The target is a protein containing a DUF4387 domain. Its binding site lies mostly on β-strands, with a helical segment alongside, and mixes hydrophobic side chains with charged ones, most of them basic.

Target sequence: MSKLVELASTIRSKNAGVDHITFDILFSDPAAYEQVKASHVLTPERVAGLYHVAPERVVRFVTFDPARAIKFTIRRDQPSGSPGEGDVMGSQQYAPLLDLEVSG

The starting design is a minibinder of 79 residues: SIYDEIIEKLKGLNTEERKDELRKLLFIISDVETEEDFEEFKRFLFRLIREFKDDKEIVKLAISLYYFFKKEVKIKLNN

Modelled complex:
Amino acid sequence: MSKLVELASTIRSKNAGVDHITFDILFSDPAAYEQVKASHVLTPERVAGLYHVAPERVVRFVTFDPARAIKFTIRRDQPSGSPGEGDVMGSQQYAPLLDLEVSG
Amino acid sequence: SIYDEIIEKLKGLNTEERKDELRKLLFIISDVETEEDFEEFKRFLFRLIREFKDDKEIVKLAISLYYFFKKEVKIKLNN
């Protein structure tokens, strides 16, 4: 078992418009990329559960093999920059991904 | 431009290093929001293909990036 943060070379999030957040997971190691894909640790259903959103709020989920990248987008319940929002740029939303356990 | 800087950086790198730099372009896809942004990115990719034509892996990756960005930008513009 490895943590996603140990296998990926980049894990980040960013606001996409007023109510969407996009996540990018990039892999320098081809074997790590294939391990993560085969584990199914990252699927639309799993990320919906991780972020406590209805499945239909995962509006994009893409695996892009030429760049060894997994990219997904979720629609927030509240717009970016709402009162009480601590991450106005959406740049800290990737944190729940770091400790995901990846089989293999 | 940032694209000019990327081209110059790539000239000093081997193929695997070039591929790593180009993969990072996925990070900036959120900044490619308008048709004009995409046209600038497209011109960059055509420059990349032209200037690195002897590096077939770079040409292949550049073509893959072009179609991926085209699809993602079209989705944004249609939504």

The target's strands carry nonpolar L26, V62, F64 and A69, acidic D24, and basic R12, K14, R60, R68 and K71, while the helical segment supplies P66 and A67. All structures and effects on binding described here are computational judgments of the interface, not measurements. Each round makes one swap in the best design so far, beginning with a binder that cannot be placed on the target with confidence.

## Round 1: E72Q

The swap E72Q, in binder helix 4, comes out behind the start in the prediction. It removes a negative charge with little change in size, but neither design is docked reliably enough to reveal a cause.

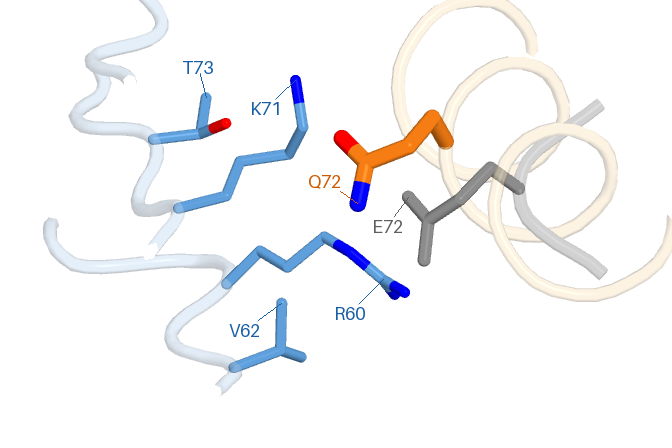
The E72Q swap beside target R60, V62, K71 and T73, with the old side chain gray, the new one orange and target residues blue. These views use one predicted model apiece and draw its polar contacts as dashes; a bond that most other predictions lack is treated as absent in the text.

## Round 2: R23E

In helix 2, R23E is predicted to be deleterious. The binder's placement is uncertain both before and after this charge reversal, so contacts offer no explanation. The starting design stays.

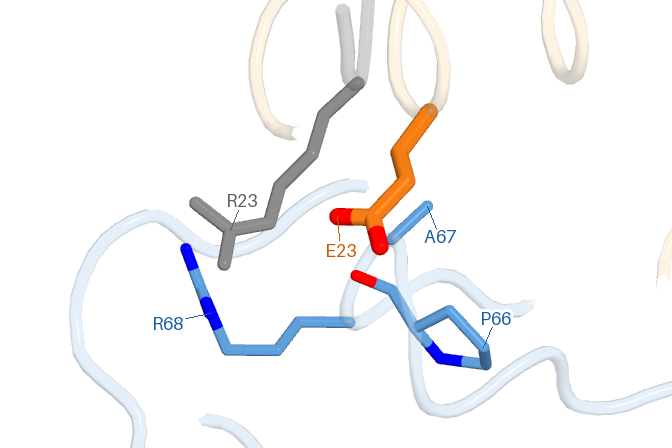
R23E with target P66, A67 and R68.

## Round 3: E72Y

The calculation disfavors E72Y. Like glutamine, tyrosine gives up the negative charge, which hints that the acid matters, though there is still no dependable complex to inspect.

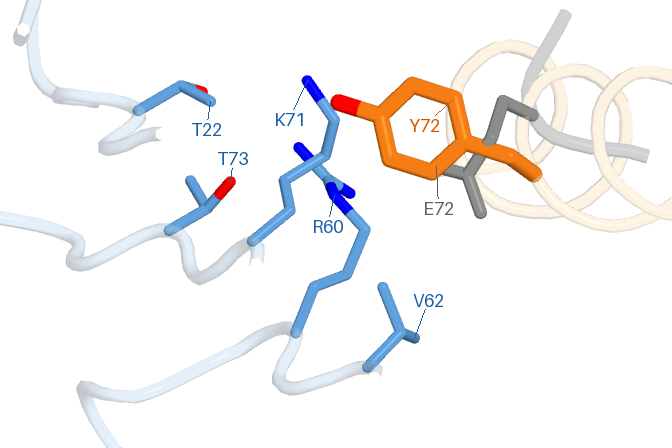
E72Y with target T22, R60, V62, K71 and T73.

## Round 4: F27L

F27L, in helix 2, is predicted to be beneficial and is carried forward. The previously unsettled binder now takes a defined position, with its L27 resting against target R12, D24 and L26 and making a backbone hydrogen bond to R12. Leucine may fit against these strands where the larger, rigid ring does not.

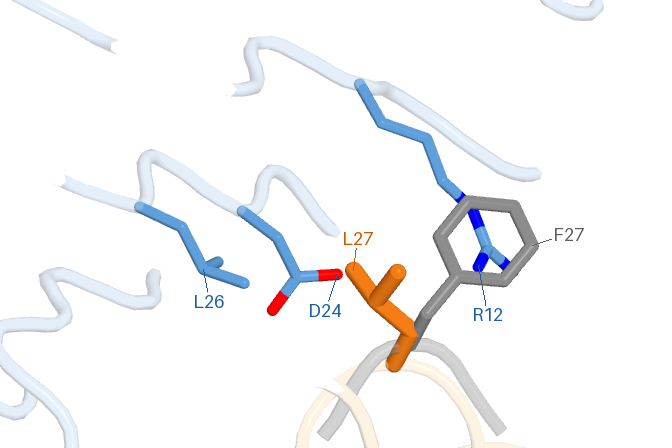
F27L with target R12, D24 and L26.

## Round 5: F68I

With F68I in helix 4, the binder is predicted to bind more weakly than the best design so far. Binder F68 lies against target V62 and F64, whereas the isoleucine variant has no reliable placement. A shorter, branched side chain probably covers this hydrophobic patch less well.

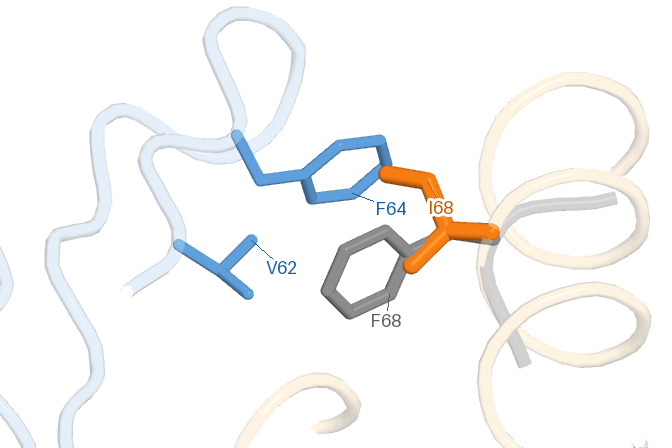
The F68I variant laid onto the earlier design's pose, with target V62 and F64.

## Round 6: L26M

L26M, in helix 2, comes out far ahead in the prediction and joins F27L in the best design so far. The binder's leucine touches target F64 and A67. Methionine keeps both, adds target L26 and A69, and makes a backbone hydrogen bond to target K71. Its flexible, unbranched chain may adapt to this surface better than leucine's forked tip.

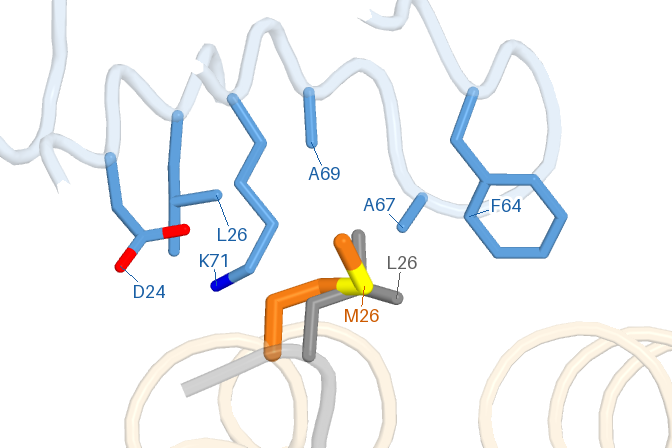
L26M with target D24, L26, F64, A67, A69 and K71.

## Round 7: L61V

The helix 4 swap L61V is disfavored by the calculation. Binder L61 leans on the ring of target P66, which valine appears too short to reach consistently. Elsewhere, binder S30 gains hydrogen bonds to target D24 and K71 and binder D31 meets target K14, but binder D20 loses its salt bridge to target R68.

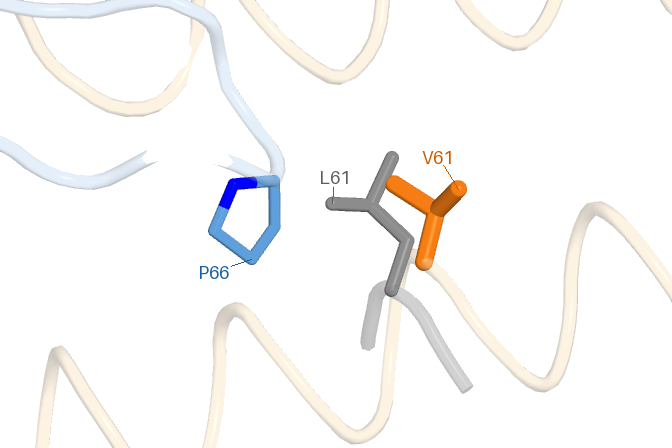
L61V with target P66.

## Round 8: M26W

M26W is predicted to be strongly deleterious. Tryptophan touches much of the same surface as methionine and adds a hydrogen bond to target D24, but it loses target A67 and the backbone bond to target K71. The salt bridge from binder D20 to target R68 also disappears, suggesting that the bulky ring shifts helix 2.

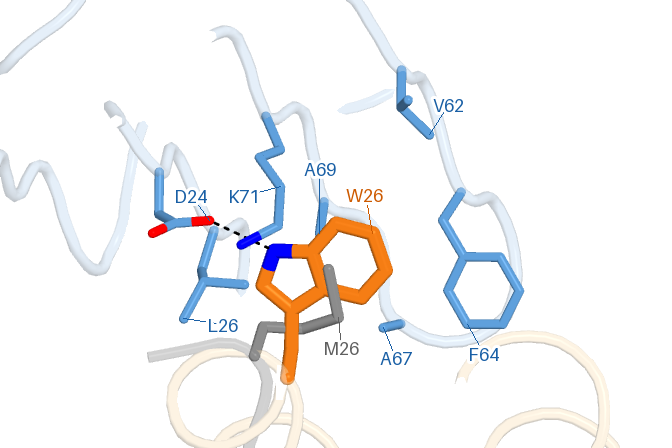
M26W with target D24, L26, F64, A67, A69 and K71.

## Round 9: E72Q

Made now in the design carrying F27L and L26M, E72Q falls far behind in the prediction. Here binder E72 forms a salt bridge with target R60, and with glutamine the whole binding arrangement becomes uncertain. Because the two side chains are nearly the same shape, the lost charge is the likely cause.

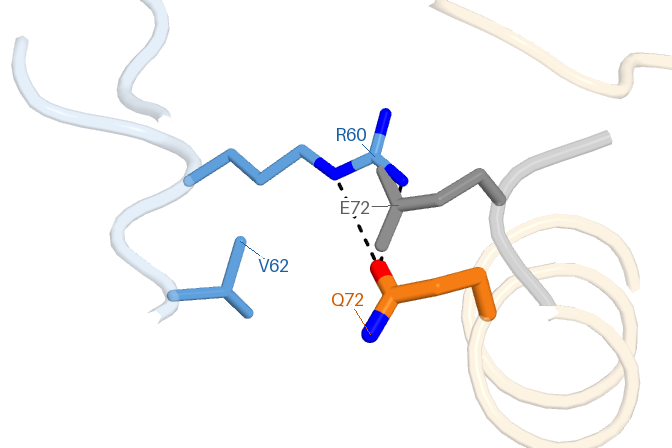
E72Q with target R60 and V62.

## Round 10: M26V

M26V is predicted to be roughly neutral, and methionine stays. Valine retains only target F64 and A69, but binder S30 gains a hydrogen bond to target D24, while binder D31 pairs with target R12 and touches K14. These gains may offset the smaller footprint. Since valine matches methionine where leucine does not, reach alone cannot explain this position.

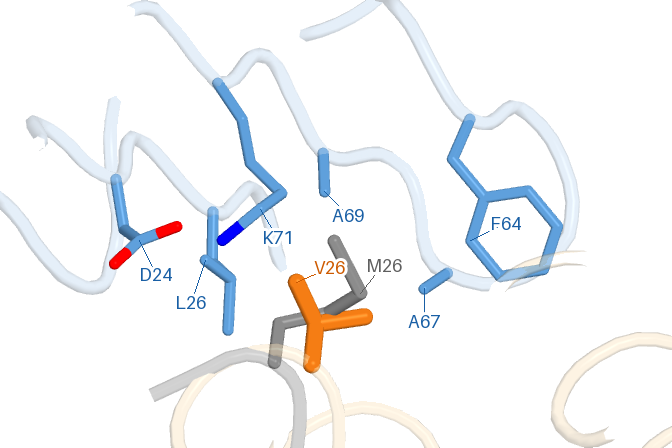
M26V with target D24, L26, F64, A67, A69 and K71.

## Round 11: R23Y

The calculation strongly disfavors R23Y. Although it sits near the like charge of target R68, binder R23 donates a hydrogen bond to the backbone of target P66 and rests on A67. Tyrosine leaves the binder without a trustworthy placement, perhaps because a stiff ring cannot reproduce that bond.

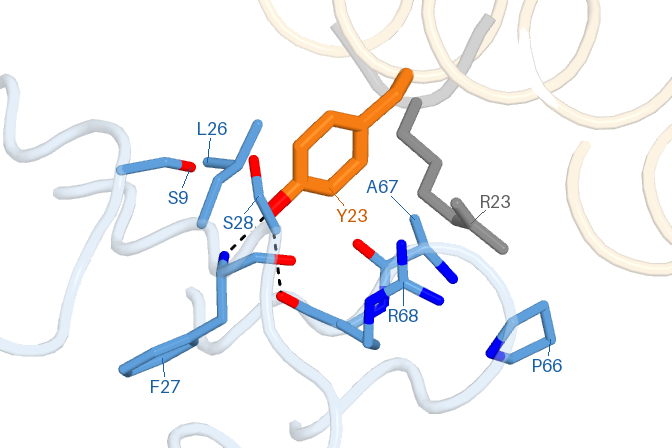
R23Y with target residues including L26, F27, P66, A67 and R68.

## Round 12: M26D

The M26D variant is predicted to bind far more weakly. Methionine lies among target L26, F64, A67 and A69, and with aspartate no convincing complex emerges. Burying a carboxylate on this nonpolar surface, near acidic target D24, is probably costly.

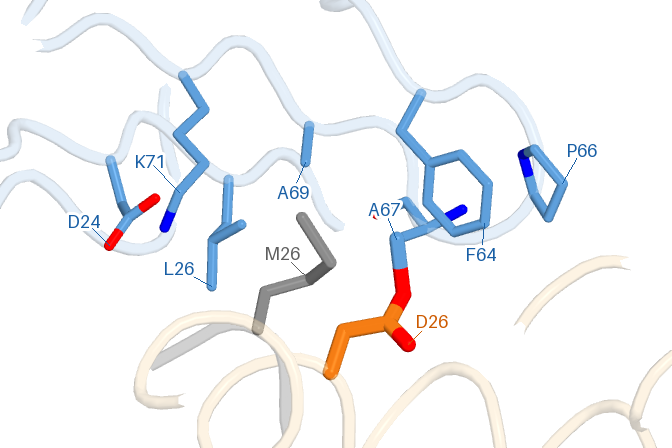
M26D with target residues including D24, L26, F64, A67 and A69.

## Round 13: L61K

L61K comes out far behind in the prediction. Lysine trades leucine's packing against target P66 for a hydrogen bond to that residue's backbone. Binder R23 loses its own bond to the same backbone, and binder D20 loses its salt bridge to target R68. Lysine may be displacing the binder's arginine, at a cost that new polar contacts from binder S30 and D31 do not repay.

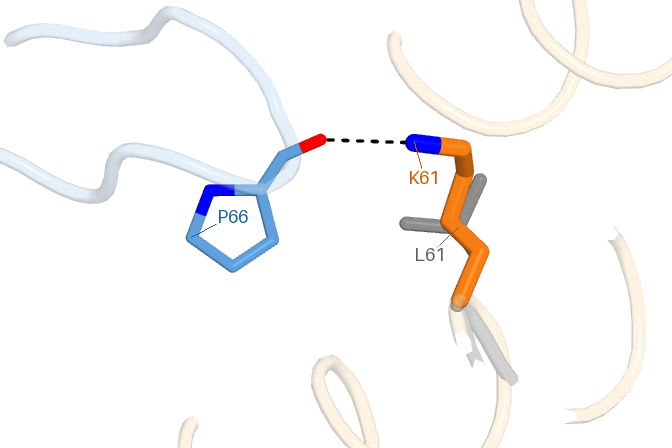
L61K with target P66.

## Round 14: R23M

R23M is predicted to be deleterious. Methionine settles against target L26, F27 and A67 and removes the positive charge near target R68, but it cannot donate a hydrogen bond to the backbone of target P66. With glutamate and tyrosine also disfavored, this position seems to need arginine's long, flexible donor.

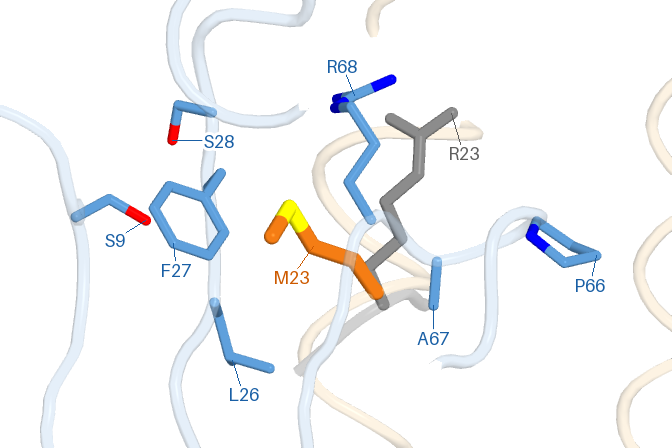
R23M with target residues including L26, F27, P66, A67 and R68.

## Round 15: I58V

I58V, in helix 4, is favored by the calculation and is kept. Neither side chain makes lasting contact with the target, so the effect appears indirect, perhaps through a change in how the binder's helices pack. Binder S30 gains hydrogen bonds to target D24 and K71, binder D31 meets target K14, and binder K71 no longer sits close to the like charge of target R60. The same S30 and D31 contacts appear with L61V and R23M, so they cannot explain the result alone.

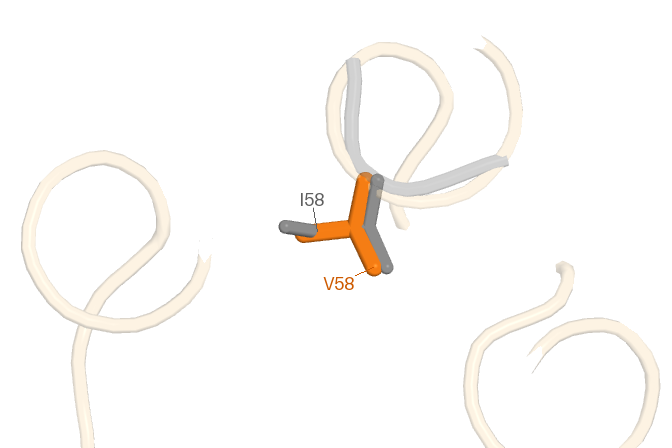
I58V, with no target residue near enough to be drawn.

## Round 16: M26F

M26F comes out behind the best design so far in the prediction. Phenylalanine keeps methionine's nonpolar partners and also reaches target K71, but binder F68 loses its contact with that lysine, and binder D31 no longer rests on target K14. As with tryptophan, an aromatic ring here may disturb neighboring contacts.

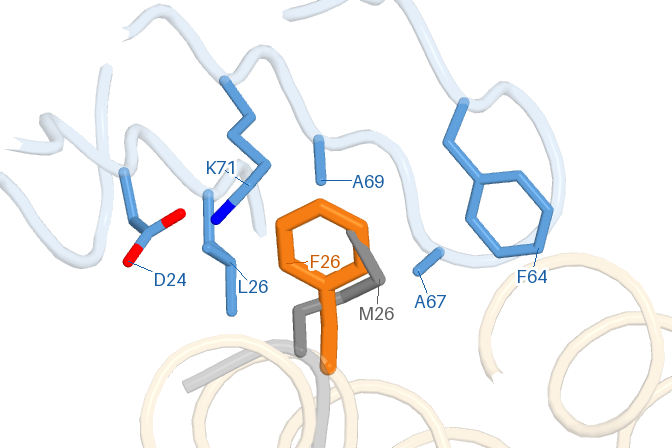
M26F with target D24, L26, F64, A67, A69 and K71.

## The final design

The best design overall carries L26M, F27L and I58V. It has a confidently modelled interface and comes out far ahead of the start in the prediction.

Final sequence: SIYDEIIEKLKGLNTEERKDELRKLMLIISDVETEEDFEEFKRFLFRLIREFKDDKEVVKLAISLYYFFKKEVKIKLNN

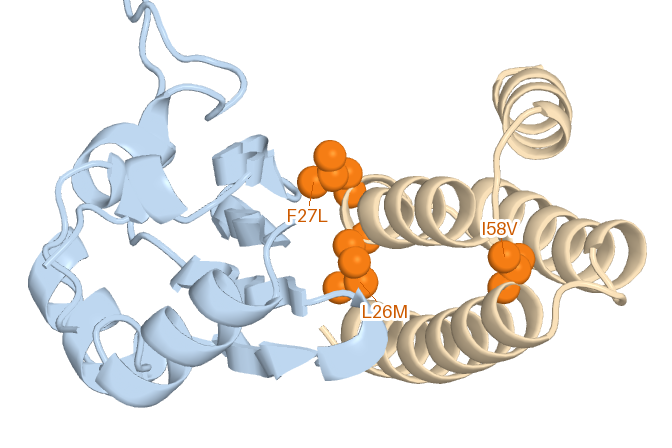
The whole final complex, with the target pale blue, the binder pale orange and the side chains changed by L26M, F27L and I58V as orange spheres.

The predictions favor a binder that presents two helices, with hydrophobic contacts flanked by polar ones. On helix 2, they favor leucine at position 27 against target T10, R12, D24 and L26, and methionine at 26 on the patch around target F64, with valine about as good where it was tried. Around this pair, binder R23 bonds to the backbone of target P66, and binder S30 to target D24 and K71. Acids answer the site's positive charges, with binder D20 pairing with target R68 and binder D31 with target R12 and K14.

On helix 4, the predictions favor leucine at 61 against target P66, phenylalanine at 68 over target V62 and F64, and glutamate at 72 opposite target R60. Binder S64 and I75 add packing against target P66 and R60, respectively, and valine is preferred to isoleucine at 58, away from direct contact. The calculations argue against aromatic rings at binder positions 23, 26 and 27, leucine or an acid at 26, a shorter or positively charged side chain at 61, and giving up the arginine at 23, the ring at 68 or the negative charge at 72.